# Side-chain choices in a minibinder against nickel superoxide dismutase

The target is a nickel superoxide dismutase from the Terrabacteria group, or possibly one domain of it. Its site combines a largely hydrophobic N-terminal helix, a histidine-rich stretch, neighboring helices and a loop toward the C-terminus.

Target sequence: MIRERLLRAIAPRHTAHAHCDIPCGVYDPQQARIEAESCYKIIQKYNDSSDEVFRQRCMHVKEERAELTKHHINVMWHDYFKPEHLEKFSDLHDVCWKASKQASQVKRTVDIGEAQTLLDLIDRIDHMWRATGGAEATRMQQLQPVGGSGAPKSDSITDSGKASADATTANPS

Starting binder, 75 residues: DDYEIVNLFEKDGGKEYLFVLYDKYDELFWLYRYYDGNIYYLQSFYERYFDYYMRLFFDEEDYRDAMRQYEEFKQ

Structure prediction before any mutation:
């Protein structure tokens, strides 16, 4: 089966990639978004349950995910954004500062609106990242194989001969 | 068993695939491109953003097929 062959080919490389905290050379607000999304989902689960043991676990996991959100926001703020980006976005530091503070607020609350506010601030960081060429730099990194040059030989998944790759590669911009 | 393919698009006579993998461990969907023995990371997302990312990465026809495949996966 094509699906089984594909899974066998990707599973080791996916596992190694997915457990890397920050892919080398990639500055992408998606990492902050993933963690903030986890906080949002955990708040929903918390508010939909009356099981106190489950609710305590939700709070613990949410605190960890909120701290990771803050970390990823600070990586964008401190390591990606440069002084010249302030010329385009004069509120850059205010947005990043508010996003970092909002991640801390989400750590301490079960108000879904607070998690939505955090996601909205991350979307603003995403906009600035795209407008300053960050998405384009990520696209260049997306042209690099996961797991480096040790990829399987050509045609390991298919029996077909080589053909031009004319796929619609609608990468984020 | 920890991973499932949710979406699969075959391109270029089977030399290229675009696919979404669901990882049960982190409960995330991962969009990958397979081409000529190599795997490329494109995006990961929670279910809440599935529709958004399918619209982002696919034209209208492929988007509709992506959503159909996803509905079949949820069964």
């Amino acid at each position: 089966m094509i699906r089984e062959r594909l899974l066998r080919a990707i599973a080791p490389r996916h596992t190694a990639h997915a457990h890397c905290d920050i892919p080398c050379g990639v500055y992408d607000p998606q990492q902050a978004r993933i963690e903030a999304e986890s906080c949002y989902k955990i708040i929903q689960k918390y508010n939909d349950s009356s099981d106190e043991v489950f609710r305590q676990r939700c709070m613990h996991v949410k605190e960890e995910r909120a701290e990771l959100t803050k970390h990823h926001i600070n990586v964008m703020w401190h390591d990606y954004f440069k002084p010249e980006h302030l010329e385009k976005f004069s509120d850059l530091h205010d947005v990043c500062w508010k996003a970092s503070k909002q991640a801390s607020q989400v750590k301490r609350t079960v108000d879904i609106g607070e998690a939505q506010t955090l996601l909205d601030l991350i979307d603003r960081i995403d906009h600035m990242w795209r407008a300053t060429g960050g998405a384009e730099a990520t696209r260049m990194q997306q042209l690099q194989p996961v797991g480096g040059s040790g990829a399987p030989k050509s045609d390991s998944i298919t029996d077909s001969g080589k053909a031009s790759a004319d796929a619609t590669t609608a990468n984020p911009s | 068993d920890d991973y499932e393919i949710v979406n699969l698009f075959e391109k270029d006579g089977g030399k290229e695939y675009l696919f979404v993998l669901y990882d049960k461990y982190d409960e995330l969907f991962w969009l990958y491109r397979y081409y000529d023995g190599n795997i490329y990371y494109l995006q990961s997302f929670y279910e809440r953003y599935f529709d958004y990312y399918m619209r982002l990465f696919f034209d209208e026809e492929d988007y509709r097929d992506a959503m159909r495949q996803y509905e079949e996966f949820k069964q």

The binder faces this site mainly with four β-strands. All structures and outcomes here are computed, and none has been checked by experiment.

## Tyrosine 49 to glycine

Binder Tyr49, in the first helix, lies against target Glu37 and hydrogen-bonds to it. What follows when glycine replaces it?

Prediction: Predicted affinity increases greatly over the start. Gly49 only grazes target Ile34, but the binder shifts: its Gln43 and the backbone of its Ser44 hydrogen-bond to target Gln31, and its Tyr46 meets target Leu68. The bulky ring probably obstructed a better overall fit. This mutant becomes the current lead.

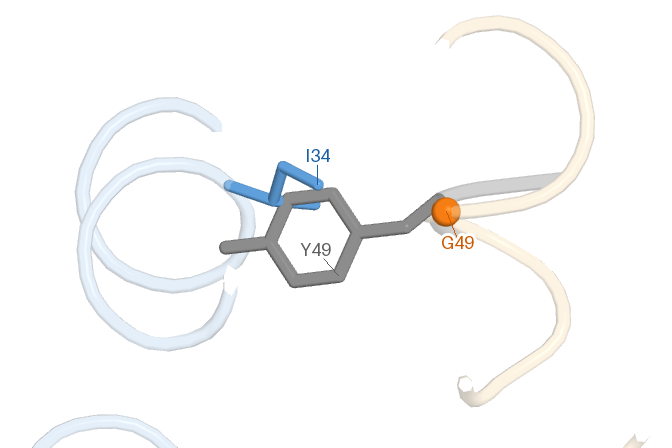
Tyrosine 49 to glycine near target Ile34, with the old side chain in gray, the new residue in orange and target residues in blue. In every panel, a dashed line is a polar contact in that particular model; some don't hold up in repeat predictions, and the text doesn't count them.

## Tyrosine 41 to phenylalanine

On the fourth strand, binder Tyr41 touches target His17 and Val26. Does its hydroxyl matter?

Prediction: Predicted affinity is about the same, so the current lead stays. Phenylalanine keeps both contacts, and binder Tyr32 gains one with target His17. The hydroxyl appears dispensable.

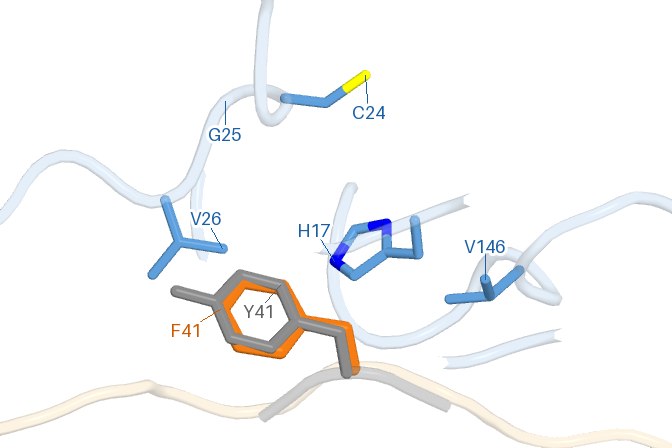
Tyrosine 41 to phenylalanine, with target His17, Val26 and Val146.

## Aspartate 59 to leucine

Binder Asp59 sits in a loop without lasting target contact. How does a hydrophobic replacement fare?

Prediction: The predicted effect is neutral, and the mutation is not kept. Leucine also finds no partner, while binder Tyr25 loses contact with target His19. Added hydrophobicity presumably offers little without a surface to cover.

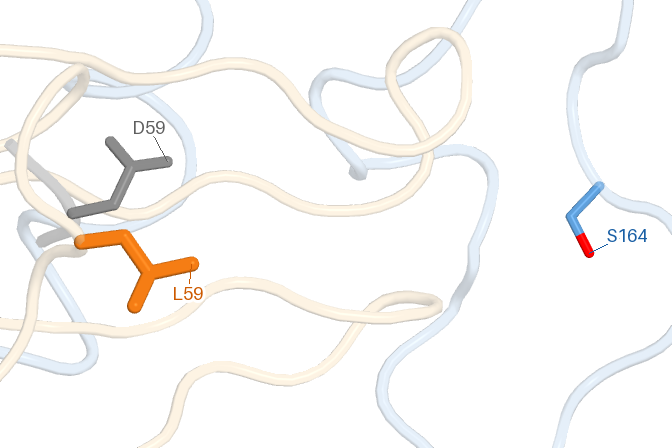
Aspartate 59 to leucine, with target Ser164.

## Isoleucine 39 to glutamate

Binder Ile39, on the fourth strand, nestles against target Ile10, Arg13 and Val146, and shares a backbone hydrogen bond with that valine. What does glutamate do here?

Prediction: This mutant is predicted to bind far worse than the current lead and cannot be reliably placed on the target. Although the target arginine offers an opposite charge, burying a carboxylate between hydrophobic side chains likely costs too much.

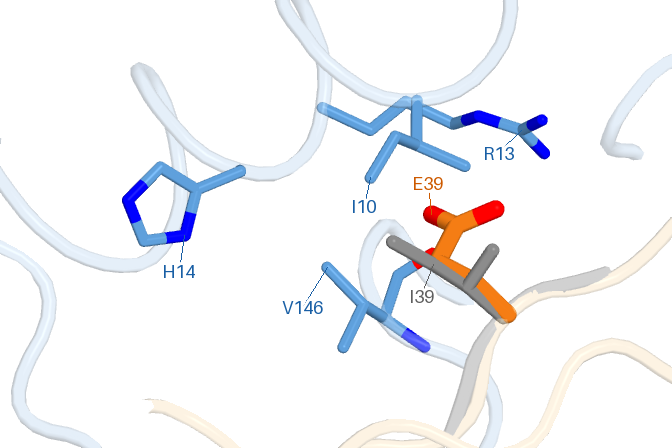
Isoleucine 39 to glutamate, overlaid on the earlier pose beside target Ile10, Arg13 and Val146.

## Tryptophan 30 to lysine

From the third strand, binder Trp30 covers target His14, His17 and Ala18. How does lysine compare?

Prediction: Predicted affinity decreases sharply, and no convincing bound arrangement emerges. A flexible, charged chain probably cannot replace the broad, flat surface that the indole presents to the histidines.

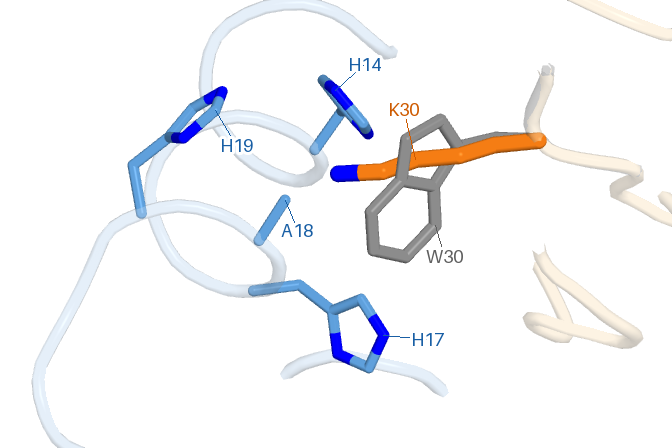
Tryptophan 30 to lysine, overlaid on the earlier pose beside target His14, His17 and Ala18.

## Tyrosine 52 to phenylalanine

Binder Tyr52, in the first helix, rests against target Gln30 and Ile34. What is the effect of removing its hydroxyl?

Prediction: The mutation is predicted to impair binding severely. The binder sits differently, with Phe52 against target Phe54, Arg57 and Val61. The less polar ring may favor another patch, though tyrosine's contacts include no hydrogen bond to explain so large a loss.

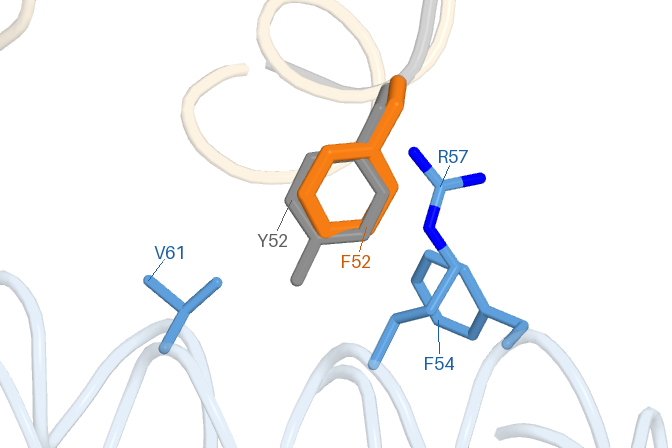
Tyrosine 52 to phenylalanine in the new pose, with target Phe54, Arg57 and Val61.

## Tryptophan 30 to serine

In the current lead, Trp30 still spans target His14, His17 and Ala18. What if a small, uncharged serine takes its place?

Prediction: The predicted effect is strongly negative, and the binder's placement becomes uncertain. Since serine and lysine both fare badly, loss of the large ring is a likelier cause than charge alone.

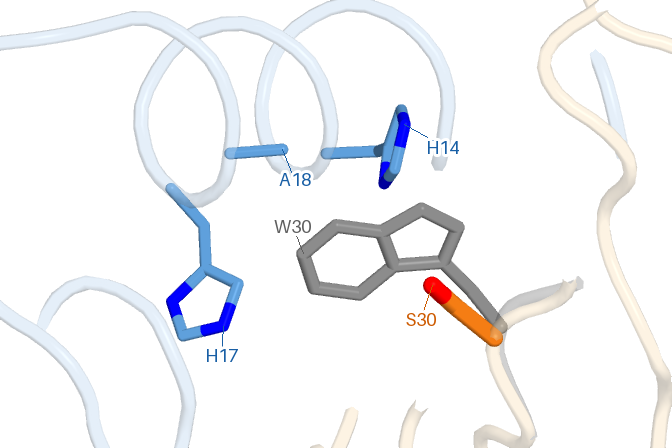
Tryptophan 30 to serine, overlaid on the earlier pose beside target His14, His17 and Ala18.

## Glutamate 10 to methionine

Binder Glu10, on the first strand, has no consistent partner on the target. Does methionine change anything?

Prediction: Predicted affinity decreases. Met10 has no partner either, but the binder shifts, losing hydrogen bonds from its Gln43 to target Gln31 and from its Tyr53 to target Asp28. The contacts do not reveal why this mutation moves it.

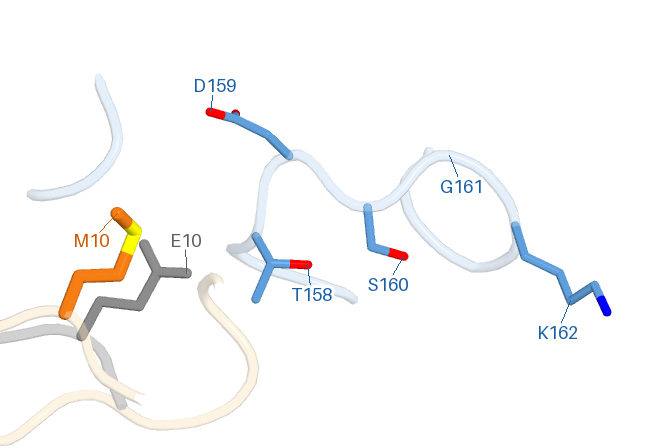
Glutamate 10 to methionine, with target Thr158 through Lys162.

## Tyrosine 41 to leucine

Binder Tyr41 meets target His17 and Val26 with an aromatic ring. How does a branched aliphatic chain compare?

Prediction: The mutant is predicted to bind better. Leu41 retains the contact with target Val26, while target His17 now hydrogen-bonds to binder Tyr32. As phenylalanine makes no difference, leucine's smaller size or different shape may be what helps. Leu41 joins Gly49 in the current lead.

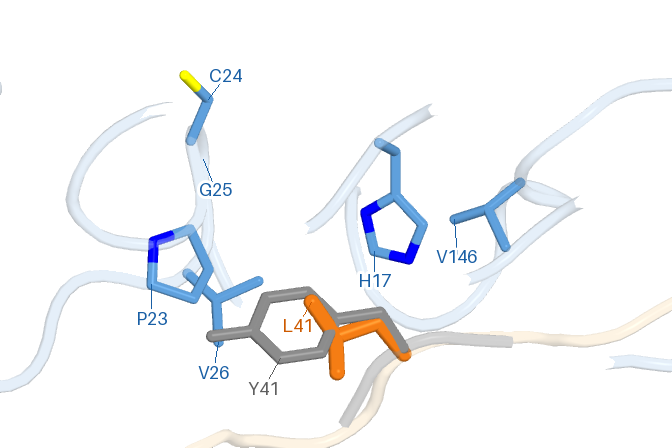
Tyrosine 41 to leucine, with target His17, Val26 and Val146.

## Aspartate 12 to proline

Binder Asp12 lies in the loop after the first strand and makes no persistent target contact. What does proline do there?

Prediction: Proline is predicted to improve binding, without engaging the target itself. Binder Asp23 gains a hydrogen bond to target His19, and binder Gln43 one to the backbone of target Val26. Binder Trp30 leaves target His17 and Pro23, and binder Tyr32 loses its bond to that histidine. Proline may stiffen the loop and so adjust the strands. Pro12 is carried forward in the current lead.

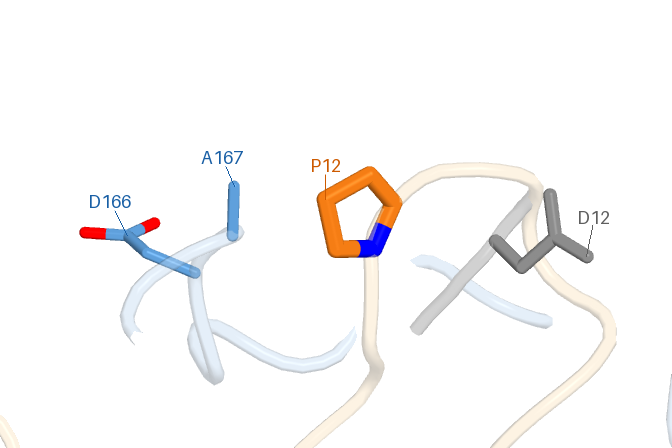
Aspartate 12 to proline, with target Asp166 and Ala167.

## Tyrosine 25 to glycine

Binder Tyr25 reaches from a loop to target His19. What happens without its side chain?

Prediction: Predicted affinity holds roughly steady, and the current lead is retained. Gly25 loses the contact, while binder Trp30 regains target His17. The tyrosine's contribution seems minor or easily offset.

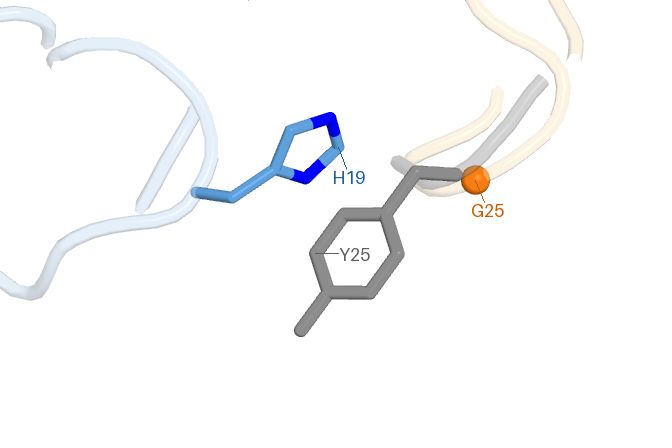
Tyrosine 25 to glycine, with target His19.

## Tyrosine 32 to aspartate

On the third strand, binder Tyr32 both presses against target His14 and hydrogen-bonds to it. How does aspartate fare?

Prediction: Predicted affinity decreases steeply, leaving no dependable model of the complex. Aspartate can accept hydrogen bonds, but it probably lacks the reach and packing surface needed here.

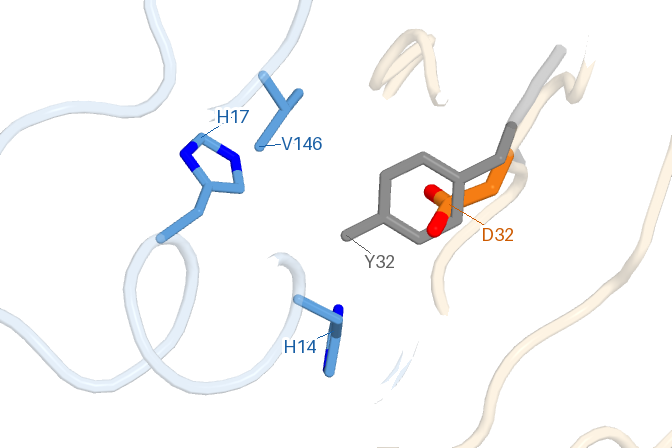
Tyrosine 32 to aspartate, overlaid on the earlier pose beside target His14, His17 and Val146.

## Phenylalanine 9 to valine

Binder Phe9, on the first strand, makes no sustained target contact. What follows from a smaller hydrophobic residue?

Prediction: The mutant is predicted to bind about equally well and is not adopted. Val9 likewise stays off the target, and the hydrogen bond from binder Asp23 to target His19 disappears, suggesting that this bond is not essential.

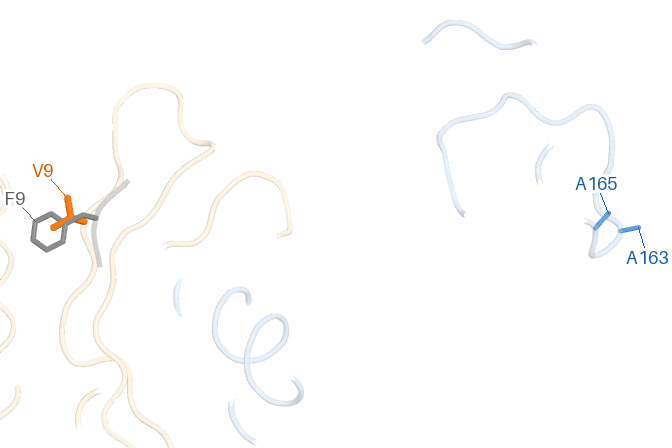
Phenylalanine 9 to valine, with target Ala163 and Ala165.

## Tyrosine 46 to threonine

In the loop after the fourth strand, binder Tyr46 leans on target Leu68 and His72. How does threonine compare?

Prediction: The predicted effect is large and negative. Thr46 hydrogen-bonds to target Glu35, but the binder shifts. Among other changes, its Ile39 loses packing with target Val146, and its Gln69 loses a hydrogen bond to target Arg3. The new polar contact apparently cannot make up for the ring.

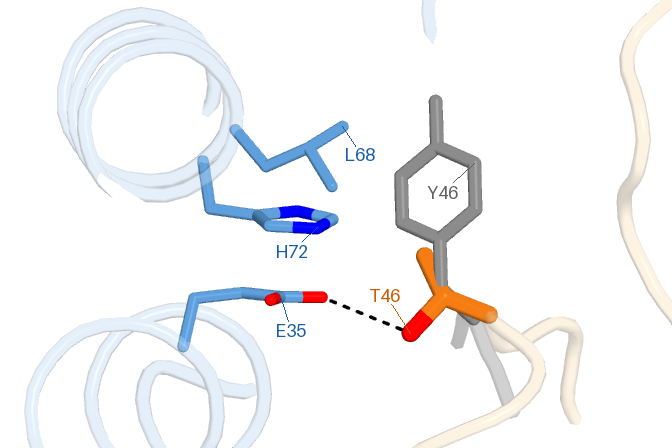
Tyrosine 46 to threonine, with target Glu35, Leu68 and His72.

## Lysine 11 to methionine

Binder Lys11, in the loop next to Pro12, has no regular target partner. What does an uncharged chain of similar size do?

Prediction: This mutant is predicted to bind much worse. Met11 forms no lasting contact, yet the binder moves, gaining contacts with target Asp21 while its Asp23 loses hydrogen bonds to target His14 and His19. That disruption may underlie the loss, but how methionine causes it is unclear.

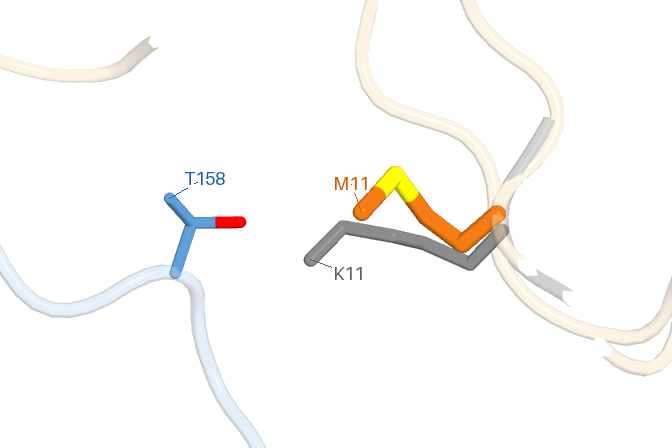
Lysine 11 to methionine in the new pose, with target Thr158.

## The resulting design and the target's preferences

The best design combines tyrosine 49 to glycine, tyrosine 41 to leucine and aspartate 12 to proline. It is predicted to bind far better than the start, with a confidently modelled interface.

Final sequence: DDYEIVNLFEKPGGKEYLFVLYDKYDELFWLYRYYDGNIYLLQSFYERGFDYYMRLFFDEEDYRDAMRQYEEFKQ

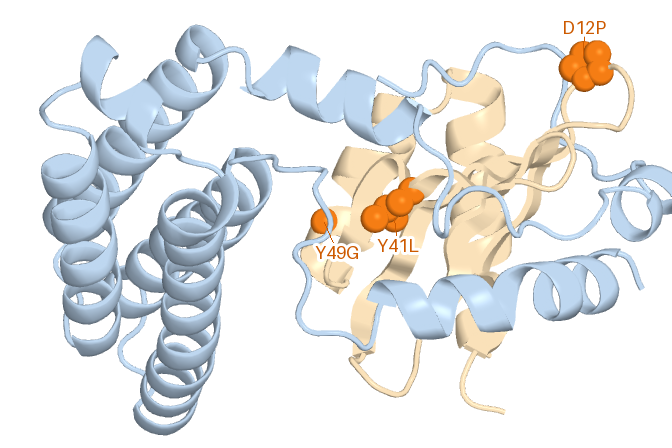
The final complex, with the target pale blue, the binder pale orange and the mutated positions as orange spheres.

The predictions favor a hydrophobic sheet face, with binder Ile5, Phe19, Tyr34 and Ile39 covering the target helix around Leu6, Leu7 and Ile10. Binder Ile39 also pairs its backbone with target Val146. Large aromatics are preferred at binder positions 30 and 32, against target His14, and at 46, against target Leu68 and His72. Binder position 52 favors tyrosine over phenylalanine, while leucine suits 41, glycine 49 and proline 12.

In the binder, the predictions argue against a negative charge at 39, tyrosine's bulk at 49, and polar, non-aromatic replacements at 30, 32 or 46. They also favor keeping Glu10 and Lys11 over methionine, although neither steadily touches the target.